Binder mutations at the surface of a nickel-type superoxide dismutase maturation protease

A phenylalanine on a strand near the target's C-terminus offers its ring to the first helix of a 69-residue minibinder. The target is the nickel-type superoxide dismutase maturation protease from Cellvibrionales, or possibly one domain of it. All structures and binding changes reported here are computed, not measured.

Target sequence: MSKIKLYKVTGESMLPTFRSGDYVLALKRRRIALDIGDVVVVQHPRFGTIIKRLTGITDGSTLLIAGDNRLASTPQPTLGSITPEQVIGKVIFHIAGQKTSVTHH

Starting binder: DDEEEEIKKILKRLVKVMEENGDLSMEVDEEEFEEFIEEMRKAEDEEEQEEIAYKFLLKNPDFNPGAKV

Predicted structure:
């Protein structure tokens, strides 16, 4: 059964794609189809629920993920090996936060 | 393209209603979400969209605007 979940973005690891305070809408499904370039929701044993971009898939079926912000992303060795089973969803929509995105005209 | 932007506007309305009522969480079946989007598309104005979004959130057992502050 597929679910739709709204997540509030925290942190700076996905800049400039997502800003802290933005929302993303994720499709949650077991055995979700994954393509390189997708933004994925990962259940990480150390970092909890995190949002990163799928940047590669190795021959051993492990996943390479990274934040879009090169200056503030957790390095790949620190993230460790990511398996497809850890991917719980994929982002399908981005909703910009209300903060300073509107300058009133 | 235009459909995607329409859906994003609908979602911005939903987020506005969620934030106004102190609820930052939403998880629903994909089928319920699709029905919500269709209802929002049929709405005649912003006020109707906000009513639809509020009723949609009330279906969520965890949504209680008075209890989640």
């Amino acid at each position: 059964m597929s679910k739709i979940k709204l997540y509030k973005v925290t942190g700076e690891s996905m800049l400039p794609t997502f800003r802290s305070g933005d929302y993303v809408l994720a499709l949650k499904r077991r055995r979700i189809a994954l393509d390189i370039g997708d933004v994925v929701v990962v259940q990480h044993p150390r970092f909890g629920t995190i949002i990163k971009r799928l940047t590669g898939i190795t021959d051993g079926s492990t996943l390479l993920i990274a934040g879009d912000n090169r200056l503030a992303s957790t390095p790949q060795p620190t993230l460790g090996s990511i398996t497809p089973e850890q991917v719980i969803g994929k982002v399908i929509f981005h909703i910009a936060g209300q903060k300073t995105s509107v300058t009133h005209h | 393209d235009d459909e995607e932007e329409e859906i994003k506007k609908i979602l911005k309305r939903l987020v506005k209603v969620m934030e106004e009522n102190g609820d930052l969480s939403m998880e629903v079946d994909e089928e319920e979400f699709e029905e919500f989007i269709e209802e929002m598309r049929k709405a005649e104005d912003e006020e109707e969209q906000e009513e639809i979004a509020y009723k949609f959130l009330l279906k969520n057992p965890d949504f209680n605007p008075g209890a989640k502050v």

Each design mutates the template, the best binder so far. Target residues are labelled as such, and all others belong to the binder.

The predicted outcome of V to F at position 28 and E to P at position 30 is a loss of binding. F28, in the first strand, keeps the backbone hydrogen bond to target I4. P30, in the second helix, loses a backbone bond to target S2 and a salt bridge to target R29. Proline has neither an amide hydrogen nor a charge, which may explain the decline, although the mutations are not separated.

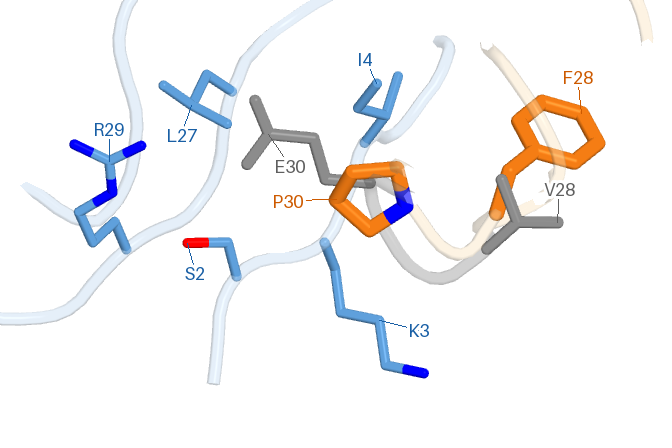
E to P at position 30 and V to F at position 28 near target S2, I4 and R29, with old side chains gray, new ones orange and target residues blue. The close-ups each come from a single predicted structure, whose polar contacts are dashed; the description keeps to bonds found in a majority of the models.

Engineered into the template, K to N at position 8 and V to I at position 15 tighten predicted binding. Both lie in the first helix, where N8 still rests against target F93. V15 touches only target Y23, whereas the larger I15 also reaches target L6 and I95 in a shifted pose, plausibly filling this hydrophobic patch better. Both mutations are carried forward.

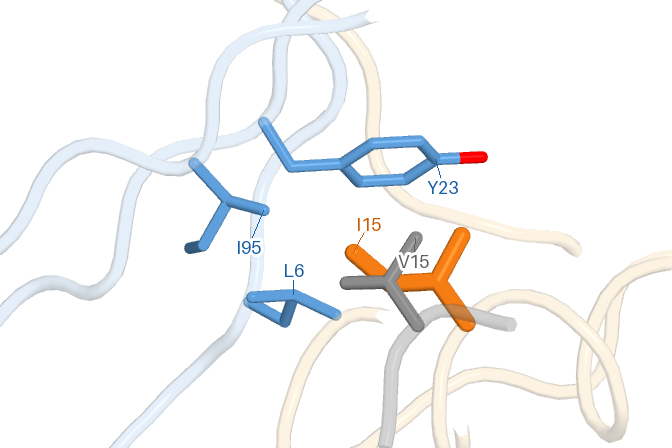
V to I at position 15, with target L6, Y23 and I95.

Following I to L at position 15 and V to I at position 69, the complex shows impaired binding in the model. L15 keeps the same partners, while the terminal I69 loses valine's faint contact with target V9, T10 and I51. The binder shifts, taking E4 and N8 off target F93 and breaking the hydrogen bond from E19 to target Y23. New polar contacts elsewhere apparently do not compensate.

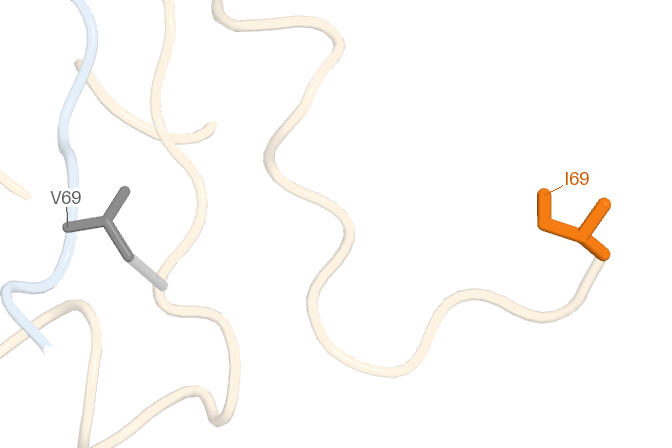
V to I at position 69, with the old binder laid onto the new pose.

G to Y at position 66 with V to A at position 69 is a predicted improvement on the template. Y66, in the second strand, lies against target K8, where glycine makes no lasting contact. A69 forms backbone hydrogen bonds to target T10 and S13 and nestles against target G11, S13 and M14. Its small side chain probably lets the chain end approach this loop. This design becomes the template.

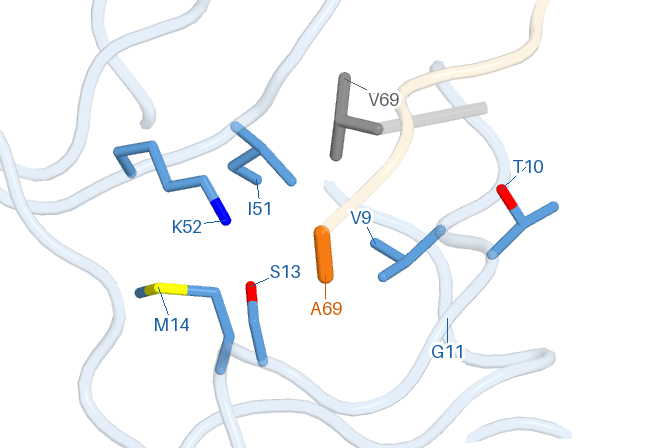
V to A at position 69 near target T10, G11, S13 and M14, with the old binder laid onto the new pose.

The computed outcome of E to W at position 27 and A to S at position 67 is a large loss of binding. W27 touches more of the target but cannot keep glutamate's salt bridge to target K28. In the shifted pose, S67 loses alanine's packing against target Y7 and I51 and its backbone bonds to target K8 and T10. A hydroxyl may be poorly suited to that nonpolar spot.

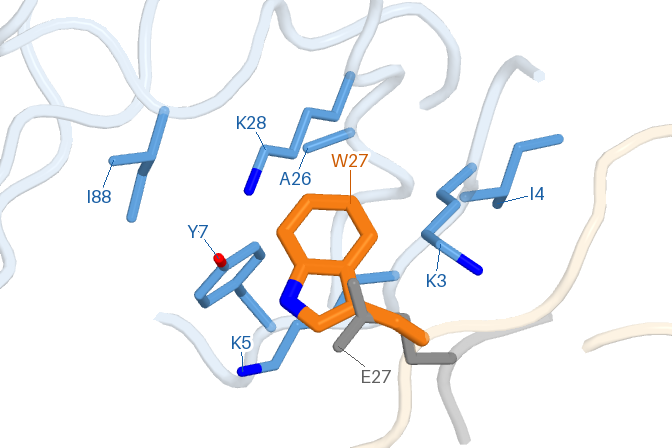
E to W at position 27, with target K3, K5, Y7 and K28.

Introduced into the template, E to V at position 27 and A to V at position 69 greatly loosen predicted binding. V27 stays against target K3 and K5 but forfeits the salt bridge to target K28. V69 only grazes target T10, without alanine's hydrogen bonds. Both the missing charge and the bulkier terminus could contribute.

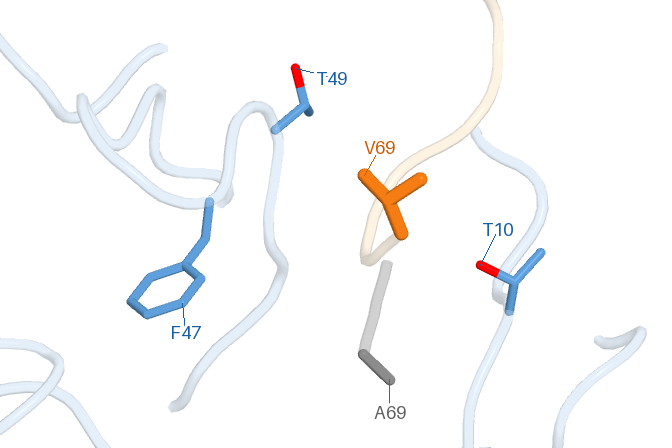
A to V at position 69 near target T10, F47 and T49, with the old binder laid onto the new pose.

Following E to I at position 4 and E to D at position 30, modelled binding is severely impaired. Although hydrophobic, the binder's I4 does not keep glutamate's contact with target F93. D30 retains the backbone bond to target S2 but loses target I4 and the salt bridge to target R29, suggesting that aspartate has the charge without the reach.

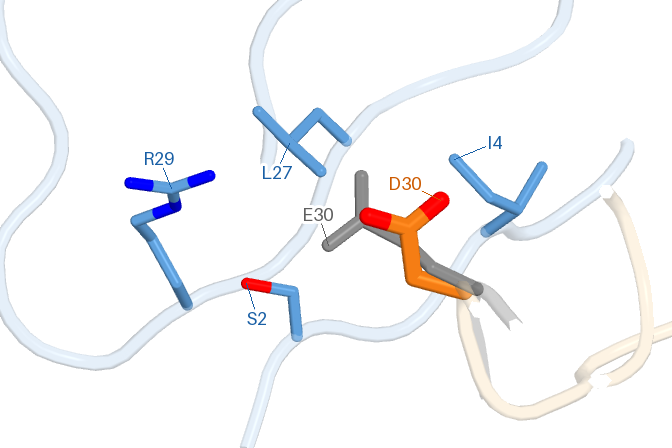
E to D at position 30, with target S2, I4 and R29.

E to W at position 30 with F to V at position 33 is a large predicted regression from the template. In the template, both second-helix residues touch target I4, while E30 pairs with target R29 and F33 covers target L25. The mutant cannot be placed reliably on the target, so its contacts offer no explanation.

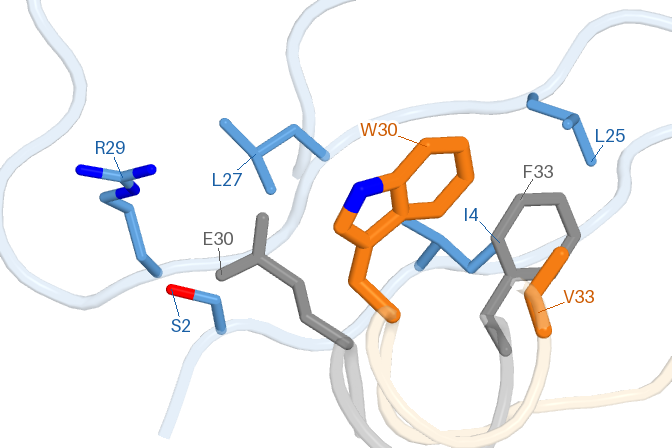
E to W at position 30 and F to V at position 33, with target I4, L25 and R29.

The predicted outcome of M to V at position 26 and V to A at position 28 is a gain in binding. Both first-strand residues keep their backbone bonds, to target L6 and I4 respectively, and V26 still packs against target L6. The pairing seems not to need large side chains here. Elsewhere, I15 picks up target L6 and Y66 target T10, while D23 loses a salt bridge to target K8, leaving the source of the gain unclear. Both mutations enter the template.

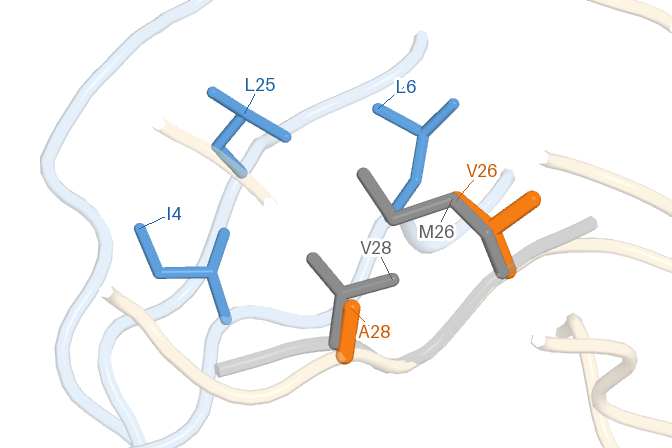
M to V at position 26 and V to A at position 28, with target I4, L6 and L25.

Built into the template, E to R at position 27 and F to Y at position 33 sharply weaken predicted binding. No dependable pose emerges. Arginine puts a positive charge where E27 lies among target K3, K5 and K28, so repulsion is a reasonable inference, though this design does not separate it from the hydroxyl added near target I4 and L25.

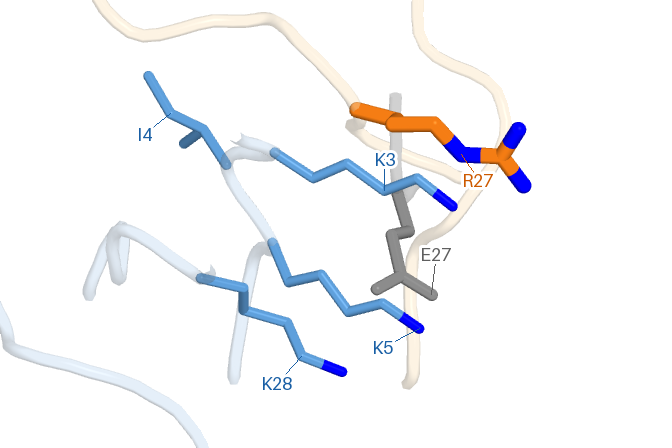
E to R at position 27, with target K3, K5 and K28.

Following E to A at position 4, I to L at position 7, E to K at position 20 and S to G at position 25, the complex shows improved computed binding. A4 and L7 both remain on target F93, and position 20 has no stable target contact before or after. G25 gives up serine's hydrogen bond to the backbone of target L6, and L14 replaces I15 against that residue. These contacts do not single out a cause. All four mutations are kept.

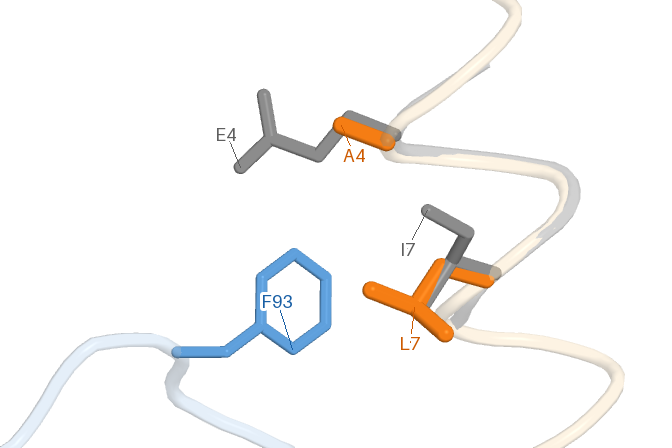
I to L at position 7 and E to A at position 4, with target F93.

L to I at position 7 with F to V at position 33 is a steep predicted step down from the template. I7 still meets target F93, but V33 holds only target I4 and no longer reaches target L25. L14 also leaves target L6, and N64 loses its hydrogen bond to target K5. Removing the ring is the likelier cause, though it is not isolated.

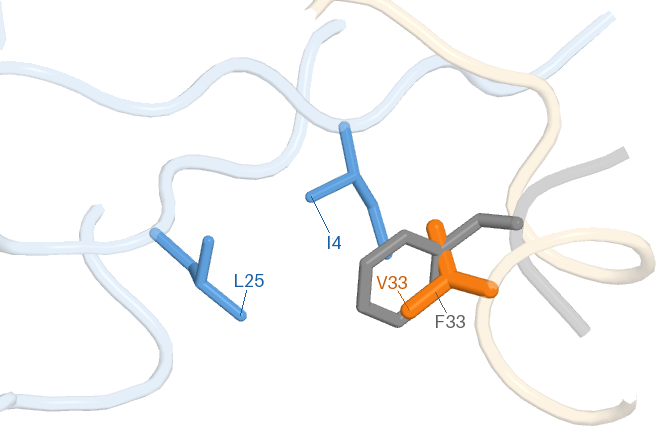
F to V at position 33, with target I4 and L25.

The expected outcome of I to V at position 15 and A to E at position 28 is a loss of binding. V15 keeps target Y23 but falls short of target I95, while E28 preserves the backbone bond to target I4. Thinner hydrophobic packing may outweigh the polar contacts gained elsewhere, and the new charge may carry its own cost.

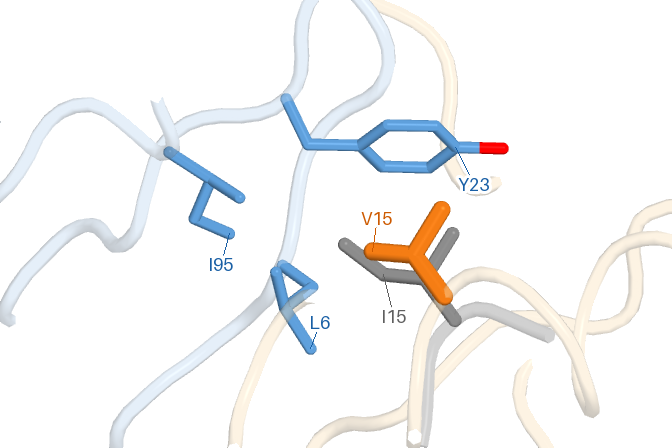
I to V at position 15, with target L6, Y23 and I95.

Engineered into the template, F to Y at position 33 and N to R at position 64 leave predicted binding about the same. Y33 covers target I4 and L25 as phenylalanine does, and the loop residue R64 keeps the backbone bond to target K5. Tolerance of tyrosine here points to R27 as the problem in their earlier pairing. The template is unchanged.

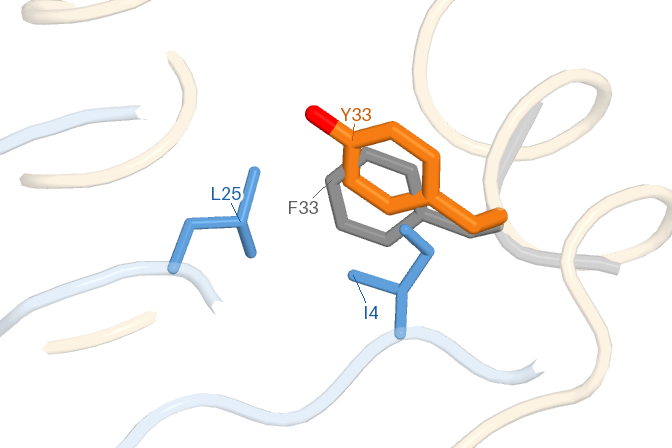
F to Y at position 33, with target I4 and L25.

Following L to F at position 14, E to R at position 27, Y to I at position 66 and A to R at position 67, modelled binding is greatly impaired. F14 still contacts target L6, but R27 only brushes target K3 and I4. I66 leaves target K8, R67 loses alanine's packing and backbone bonds, and neighbouring D62, N64 and P65 lose contacts too. Two arginines facing a lysine-rich surface probably unsettle both strands.

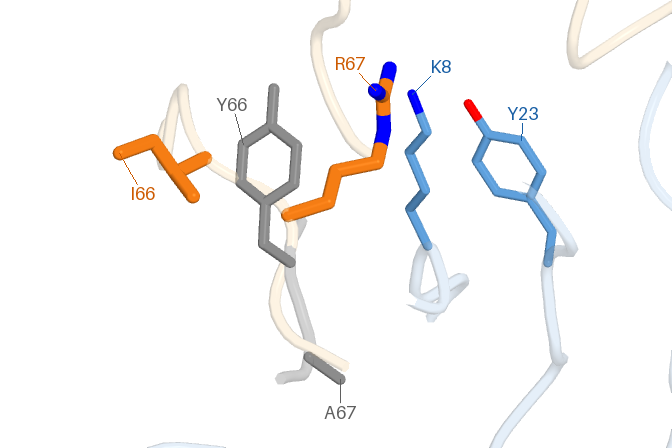
A to R at position 67 and Y to I at position 66 near target K8 and Y23, with the old binder laid onto the new pose.

Combining L to N at position 11, K to R at position 12, V to I at position 26 and Y to M at position 66 gives a predicted regression. N11 keeps target I95 but loses target F93, and R12 trades packing on target I95 for a hydrogen bond to the backbone of target A96. I26 keeps valine's contacts, and M66 touches target T10 as well as target K8. Polar asparagine on the helix's hydrophobic face is a plausible liability.

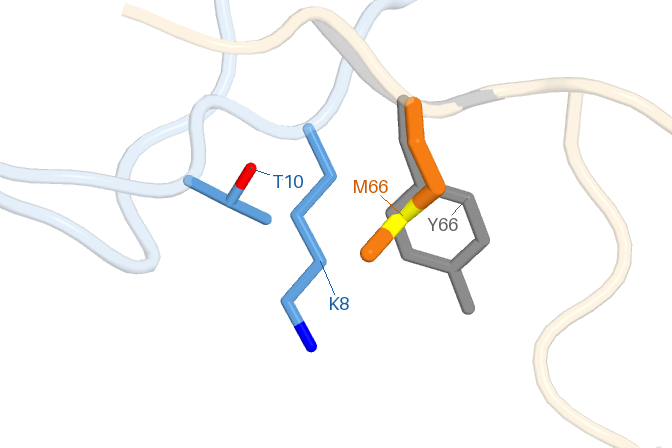
Y to M at position 66, with target K8 and T10.

The predicted outcome of L to V at position 7, L to E at position 11, F to L at position 33 and Y to A at position 66 is a large loss of binding. The pose is too uncertain to assign contacts. The mutations shrink side chains that cover target F93, I4, L25 and K8 and put a charge beside target F93 and I95, which could weaken several patches at once.

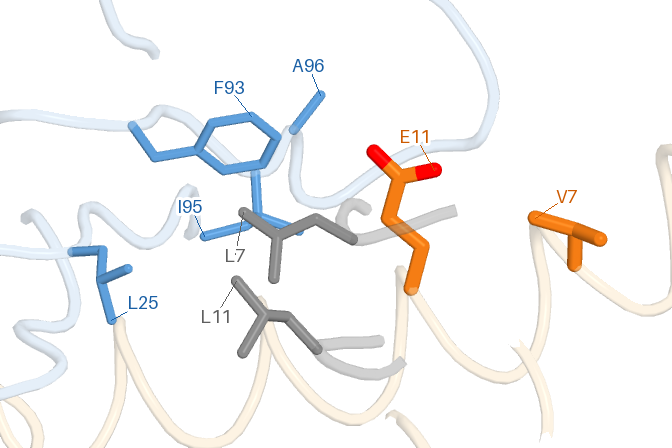
L to E at position 11 and L to V at position 7 near target L25, F93 and I95, with the variant laid onto the template's pose.

The best design overall is the one that adds A4, L7, K20 and G25 to the previously retained N8, I15, V26, A28, Y66 and A69. Its predicted binding is far better than that of the start, and its interface is modelled with confidence.

Final binder: DDEAEELNKILKRLIKVMEKNGDLGVEADEEEFEEFIEEMRKAEDEEEQEEIAYKFLLKNPDFNPYAKA

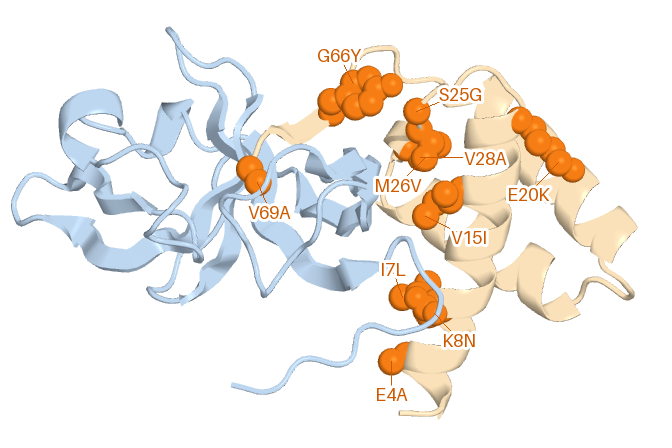
The final complex, with the target pale blue, the binder pale orange and side chains that differ from the start as orange spheres.

The predictions favor a hydrophobic first-helix face over target F93, I95, Y23 and L6, built from L7, L11, L14, I15 and M18. Positions 26 and 28 pair with the target through the backbone and do well as valine and alanine. Between them, glutamate at position 27 suits the target's lysines. In the second helix, the favored residues are glutamate at position 30 and phenylalanine or tyrosine at position 33, spanning target I4 and L25. At the C-terminus, Y66 covers target K8, while alanines at positions 67 and 69 appear to let the backbone approach and hydrogen-bond.

The predictions disfavor a polar residue at position 11, loss or reversal of the charge at position 27, proline, aspartate or tryptophan at position 30, loss of the ring at position 33, and larger side chains at positions 67 and 69. Because every design combines mutations, these preferences remain inferences.